Student: The target is a redoxin domain-containing protein from Spirosoma, possibly just one domain of it.

Target sequence: MNTECPISQQYVRMLSVLSRQYALSVRFVALFPSKTDTPRLIQAFGKDYGLTFPGRPDAGAKLARQLRARVTPEVVVLDTTGRIRYRGAIDDWYLALGKHRSDVTEPYLPNALNALIAGNEVTVRETEAVGCLIE

Starting nanobody, numbered sequentially along the chain: QVQLQESGGGLVQAGGSLRLSCAASGRTDNIFLMAWFRQTPGKEREFVAAILLGEGIELYADSVKGRLTISRGNAKNTVSLQMNVLKPDDTAVYYCAAFRVSGGDVSAYWGQGTQVTVSS

Co-folded model of the target and the binder:
């Protein structure tokens, strides 16, 4: 996530709702790879936009880069064996910077989480996220 | 490639405390997450706690929140699990796990486990 990214800002409440919905099975962590996102700014952002799960800086974008994340917001889902089971967009709401659908038609992250909780294969395992470029 | 060494398990009475420790050796560059899981016979391995290395974000299972504390050890790539107010239900084999990232992929490494037994 990036505190100054409009797309990151728009997804905070939705991610917080998902974090609560899946709290018995899934742990959510927010990483902030922007060098301008200090712990204080992240705390203020969480308060302003309603982030209910832990968020911390990703110094030098080190972890984001090693996970090959390209934009904010982008998600990576790990199972307990360390396998990446989903990566990409939260859903298909955004088509481009400044352009989104009226309604979500493909809820990629919820679908992946539901499949994993049910012990099923994740059908859509990778998507291209729309967001602010990680530098 | 990564070896994990757990220590600190044993027998303790209910209400007592134990401190588990885990040290990673080998290819420890890019370990980003270390965790504790536990398993009782006939059940699936259960998440206990994790810590995101560097930033220090701690994650806990609801069943252990407030009683168990994960922390970084003094040595690099070492974590501890402080276990307080232990209950018979905490009896299990406790496994340390380390998660290493490279090239867009994550690998998990597991210790052999340490037995914790809590008597009533």

Tutor: All structures and binding changes here come from a computational model, not from measurement.

Student: Suppose the first round introduces Val106Tyr in the binder's CDR3. What happens to binding?

Tutor: Predicted binding falls sharply. Val106 nestles against the target's Leu78, Gly82 and Ile84, and with tyrosine no reliable complex emerges. The ring is probably too large for that nonpolar spot.

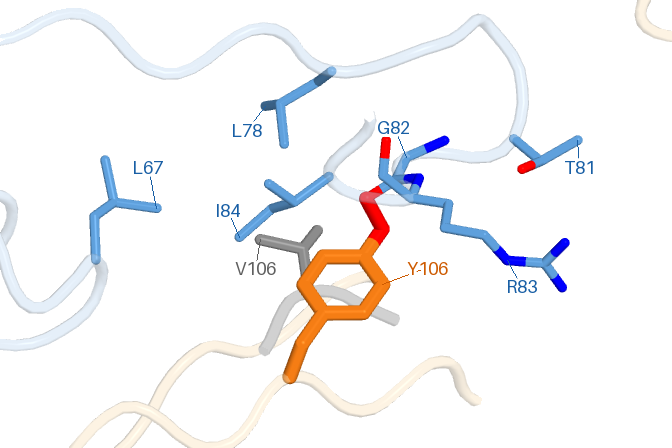
Val106Tyr near target Leu78, Gly82 and Ile84, with the old side chain gray, the new one orange and target residues blue. Only one of the repeated predictions is pictured each time, with dashes for its possible hydrogen bonds; a bond that most other predictions lack is treated as absent in the text.

Student: True or false: Val106Leu and the starting design bind about equally.

Tutor: False; the variant is predicted to bind far worse, with an uncertain placement. Leucine is also nonpolar, but longer and differently branched, so this patch seems to need valine's compact shape.

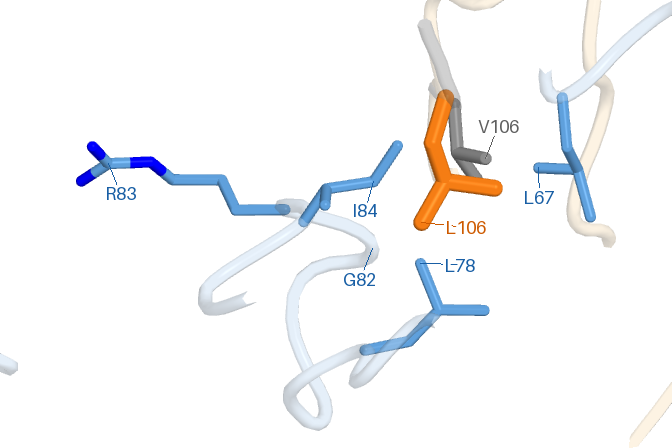
Val106Leu overlaid on the earlier pose, near target Leu78, Gly82 and Ile84.

Student: Is binding better after Glu55Asp in CDR2?

Tutor: No, it is predicted to be worse. Glu55 lies against the target's Arg56 and Pro57, near the like-charged Asp58. Aspartate avoids that charge but keeps only Arg56, and the binder's Asp62 loses its salt bridge to target Arg27. Those losses may outweigh the relief.

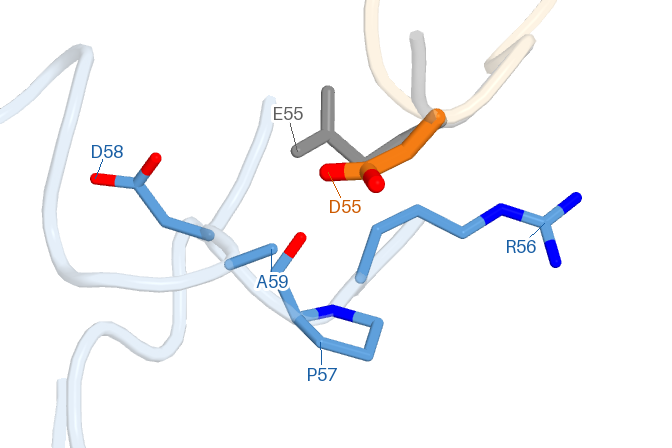
Glu55Asp beside target Arg56, Pro57 and Asp58.

Student: Would you expect Gly103Gln in CDR3 to help?

Tutor: No, modelled engagement is about the same. Both residues hydrogen-bond to the target's Arg68 through their backbone, so the added side chain appears to contribute little. We keep glycine.

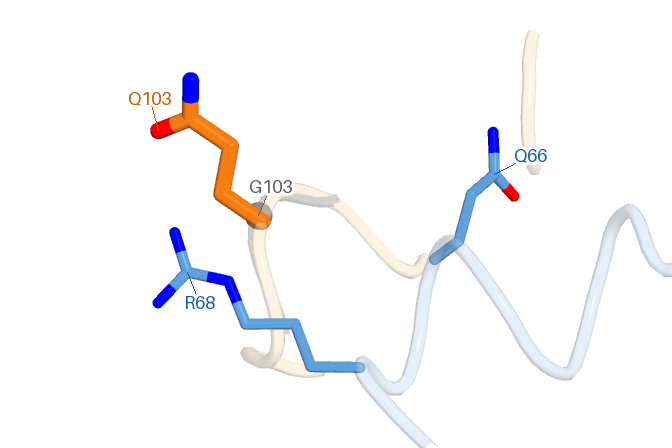
Gly103Gln beside target Gln66 and Arg68.

Student: Might Phe99Gly, also in CDR3, bind more poorly?

Tutor: Yes, much poorer binding is expected. Phe99 rests on the target's Gly82, where the lack of a side chain lets a ring approach the backbone. The swap removes that ring and may loosen CDR3; the model finds no convincing arrangement.

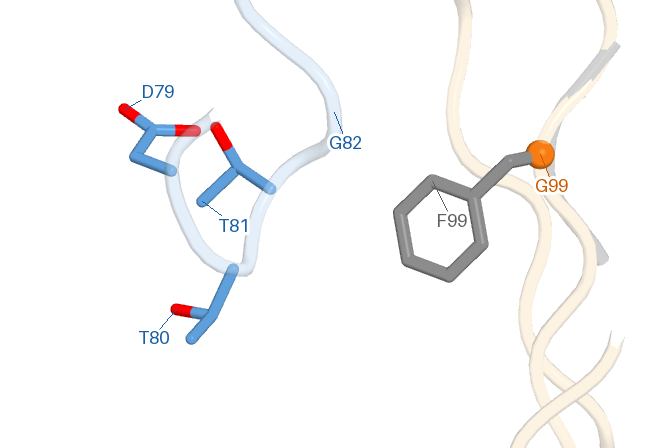
Phe99Gly overlaid on the earlier pose, near target Thr80 and Gly82.

Student: What happens with Gly104Lys in the same loop?

Tutor: Predicted binding drops steeply, leaving no dependable pose. Gly104 makes a backbone-to-backbone hydrogen bond with the target's Gln66, and its backbone also bonds to Arg87. A side chain may disrupt this close approach, and lysine brings positive charge toward target arginines.

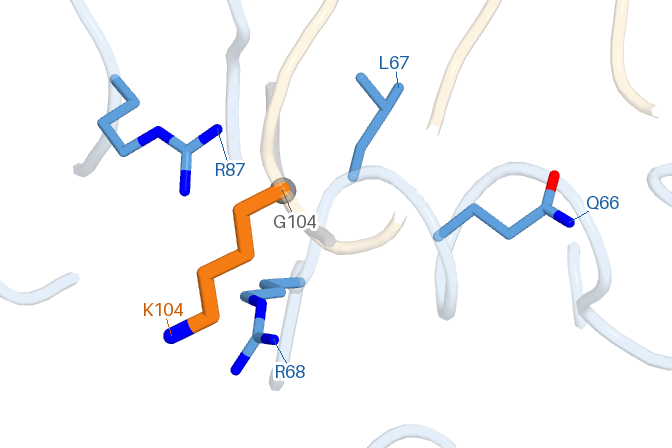
Gly104Lys overlaid on the earlier pose, near target Gln66, Arg68 and Arg87.

Student: My claim is that Phe99Tyr leaves binding about equal. True?

Tutor: False; predicted binding improves. Tyrosine keeps the ring on the target's Gly82, also touches Thr80, and hydrogen-bonds to that residue's backbone. The added hydroxyl seems to gain a polar partner without sacrificing packing. This becomes the current lead.

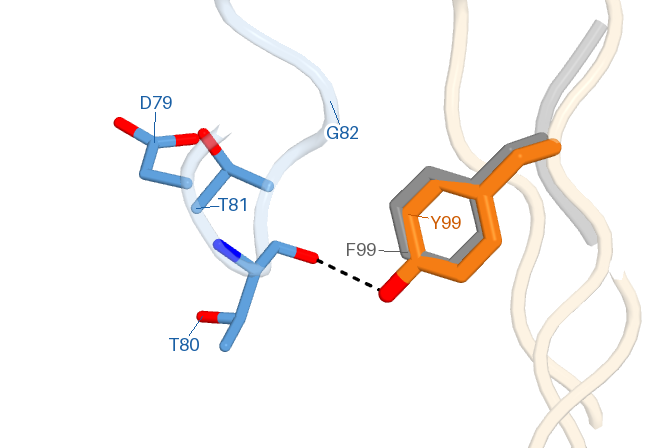
Phe99Tyr beside target Thr80 and Gly82.

Student: On that lead, is binding better after Gly54Asp in CDR2?

Tutor: Better, yes, by prediction. Gly54 has no consistent contact, whereas aspartate forms a salt bridge with Lys62 on a target helix. The binder's Leu52 and Glu55 also pick up target Val29 and Leu31, respectively, suggesting that the loop seats more snugly. The current lead now carries Tyr99 and Asp54.

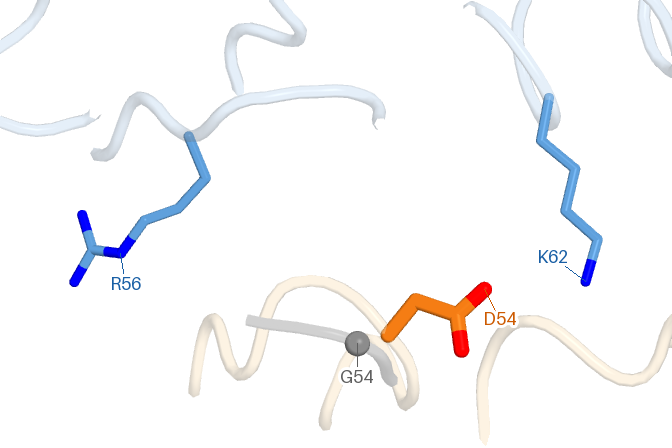
Gly54Asp beside target Arg56 and Lys62.

Student: Should Gly103Trp help the binder engage?

Tutor: No, it should hinder engagement severely. In the current lead, Gly103 only grazes the target's Gln66 and Arg68, and the tryptophan variant has no trustworthy pose. Since flexible glutamine is tolerated, the bulky, rigid ring is the likely problem.

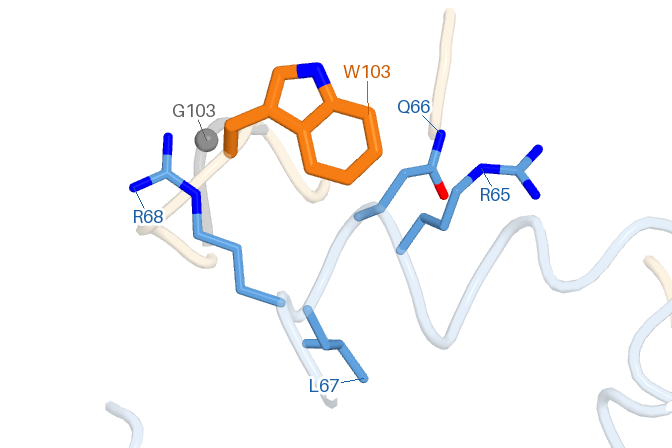
Gly103Trp overlaid on the earlier pose, near target Gln66 and Arg68.

Student: Might Glu55Tyr weaken binding?

Tutor: No, predicted binding is similar. Tyrosine retains glutamate's contacts with target Leu31 and Arg56 and adds Pro57, Asp58 and Leu63. It hydrogen-bonds to Asp58, replacing the like-charge pairing, and its backbone bonds to Arg56. However, the binder's Leu52 loses target Val29, which may offset the gains. Glu55 stays.

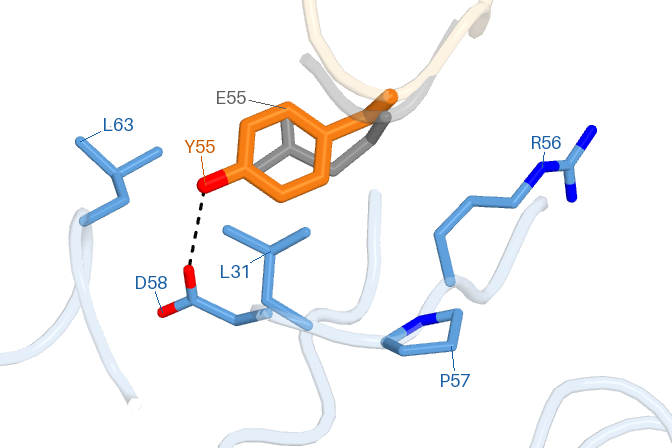
Glu55Tyr among target Leu31, Arg56, Pro57, Asp58 and Leu63.

Student: What does Gly104Asp do to binding?

Tutor: Computed binding decreases. Aspartate touches the target's Arg68 and forms a salt bridge with it, but glycine's backbone bonds to Gln66 and Arg87 disappear, as does the contact between binder Val101 and target Leu67. Both replacements tried here fare worse, suggesting that glycine's close fit matters more than charge.

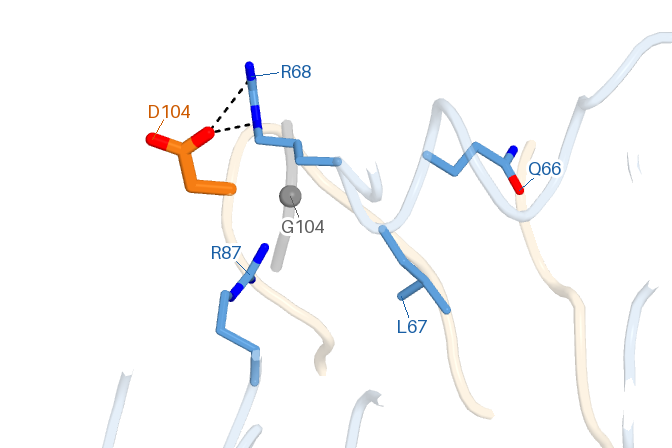
Gly104Asp near target Gln66, Leu67, Arg68 and Arg87.

Student: True or false: Asp54Tyr binds about as well as the current lead.

Tutor: False; it is predicted to bind far worse, with no clear placement. It gives up the salt bridge to target Lys62. Glycine lacks that bridge too and still docks, so tyrosine's bulk probably adds to the damage.

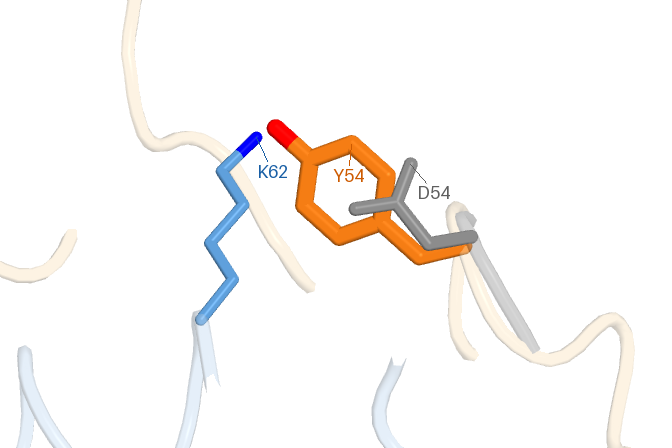
Asp54Tyr overlaid on the earlier pose, near target Lys62.

Student: Is binding better after Phe32Leu in CDR1?

Tutor: No, it is much worse in the model. Phe32 spans the target's Leu63 and Leu78, while leucine reaches only Leu63. Binder Leu52 also loses target Val29. The broad ring seems necessary to fill this hydrophobic patch between helix and strand.

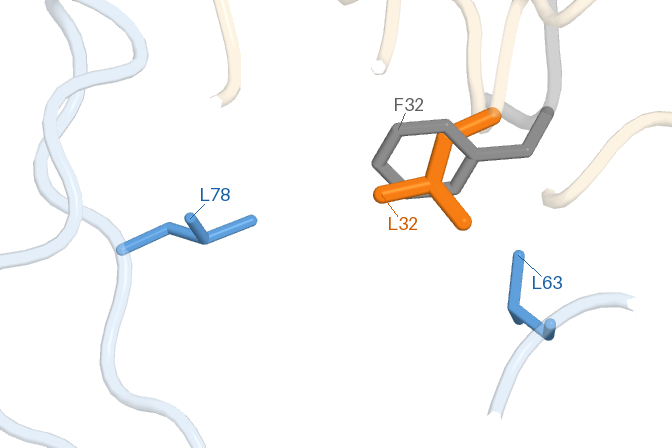
Phe32Leu beside target Leu63 and Leu78.

Student: Would you expect Tyr99Arg to help?

Tutor: No, it should greatly hinder binding, and no credible complex appears. Arginine can donate hydrogen bonds, but its flexible, charged side chain presumably cannot replace the ring lying over target Thr80 and Gly82. Together with the glycine result, that points to an aromatic preference.

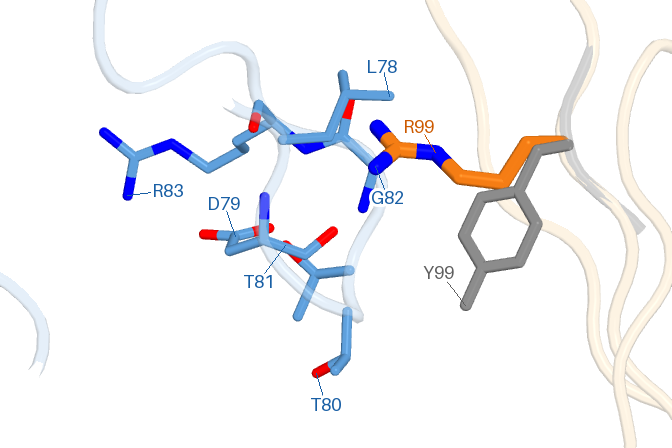
Tyr99Arg overlaid on the earlier pose, near target Thr80 and Gly82.

Student: Might Ala108Thr in CDR3 bind more poorly?

Tutor: Yes, far poorer binding is expected, with the pose unresolved. Ala108 sits against the target's Thr81. Branched threonine may crowd that spot, though this contact alone doesn't explain so large a drop.

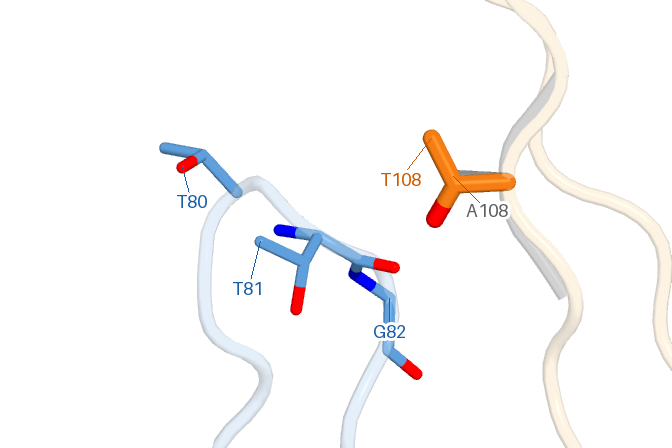
Ala108Thr overlaid on the earlier pose, near target Thr81.

Student: What happens if we introduce Leu52Ala in CDR2?

Tutor: Predicted binding decreases greatly, and the model cannot place the binder with confidence. Leu52 leans on the target's Val29. Alanine is probably too short to maintain that hydrophobic contact or support the loop.

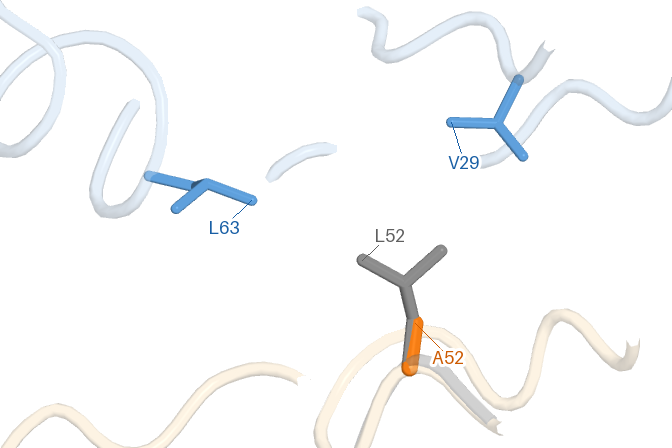
Leu52Ala overlaid on the earlier pose, near target Val29 and Leu63.

Student: I claim that Leu59Val, also in CDR2, binds about equally. True?

Tutor: True, as modelled. Leu59 touches the target's Arg27 and Val29, and valine keeps only Arg27. The lost contact may matter little because binder Leu52 and Ile57 also cover Val29 in the current lead. Leu59 stays.

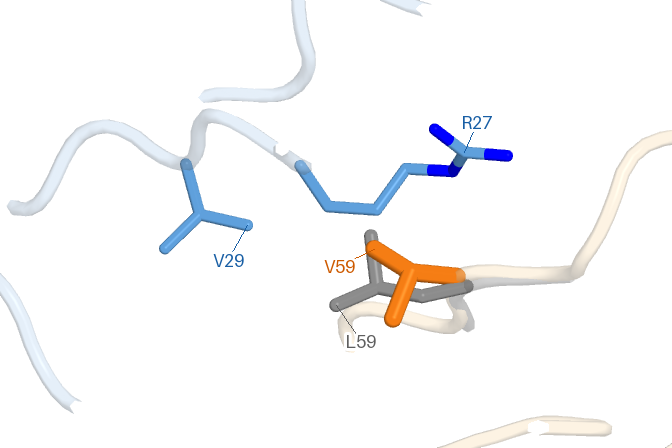
Leu59Val beside target Arg27 and Val29.

Student: Is binding better after Asn30Gly in CDR1?

Tutor: No, the prediction is far worse, with no settled pose. Asn30 hydrogen-bonds to the target's Gln66. Glycine removes the polar side chain and may make the loop floppier; either could contribute.

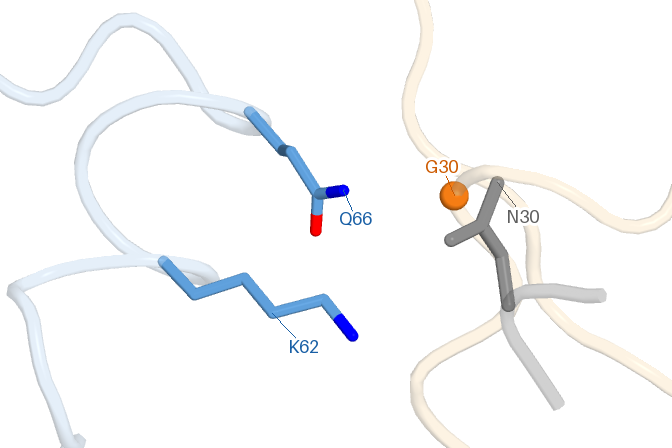
Asn30Gly overlaid on the earlier pose, near target Lys62 and Gln66.

Student: Which design comes out best overall?

Tutor: The one carrying Phe99Tyr and Gly54Asp. It is predicted to bind far better than the start, and its modelled interface is confident.

Final sequence: QVQLQESGGGLVQAGGSLRLSCAASGRTDNIFLMAWFRQTPGKEREFVAAILLDEGIELYADSVKGRLTISRGNAKNTVSLQMNVLKPDDTAVYYCAAYRVSGGDVSAYWGQGTQVTVSS

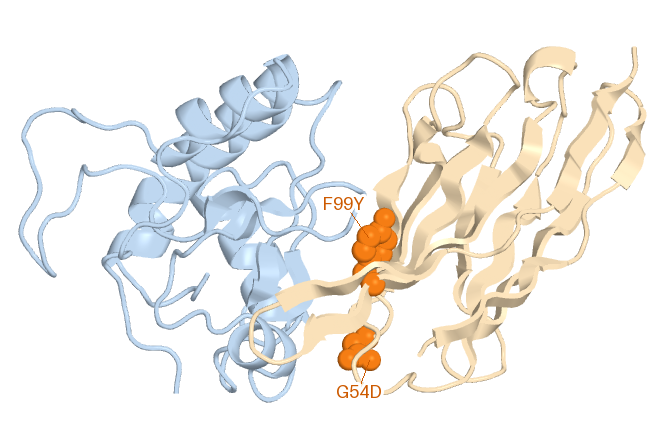
The final complex, with the target pale blue, the binder pale orange and the changed side chains as orange spheres.

Student: So what does this target want from a binder?

Tutor: The predictions favor closely fitted nonpolar contacts: binder Phe32 across target Leu63 and Leu78, compact Val106 against Leu78, Gly82 and Ile84, Leu52 on Val29, and small Ala108 beside Thr81. Binder position 99 suits an aromatic ring, preferably tyrosine, which also bonds to the backbone of target Thr80.

For polar contacts, they favor binder Asp54 opposite target Lys62, Asn30 bonding to Gln66, and Gly104 offering its backbone to Gln66 and Arg87. The framework's Tyr60 and Asp62 also engage target Arg27, though neither is tested by a swap.

The binder tolerates tyrosine at 55, valine at 59 and glutamine at 103, without predicted gain. Avoid large rings at 54 and 103, enlarging 104, 106 or 108, and shrinking 30, 32, 52, 55 or 99. In these predictions, a new salt bridge or extra contacts are no guarantee of improvement when existing contacts are lost.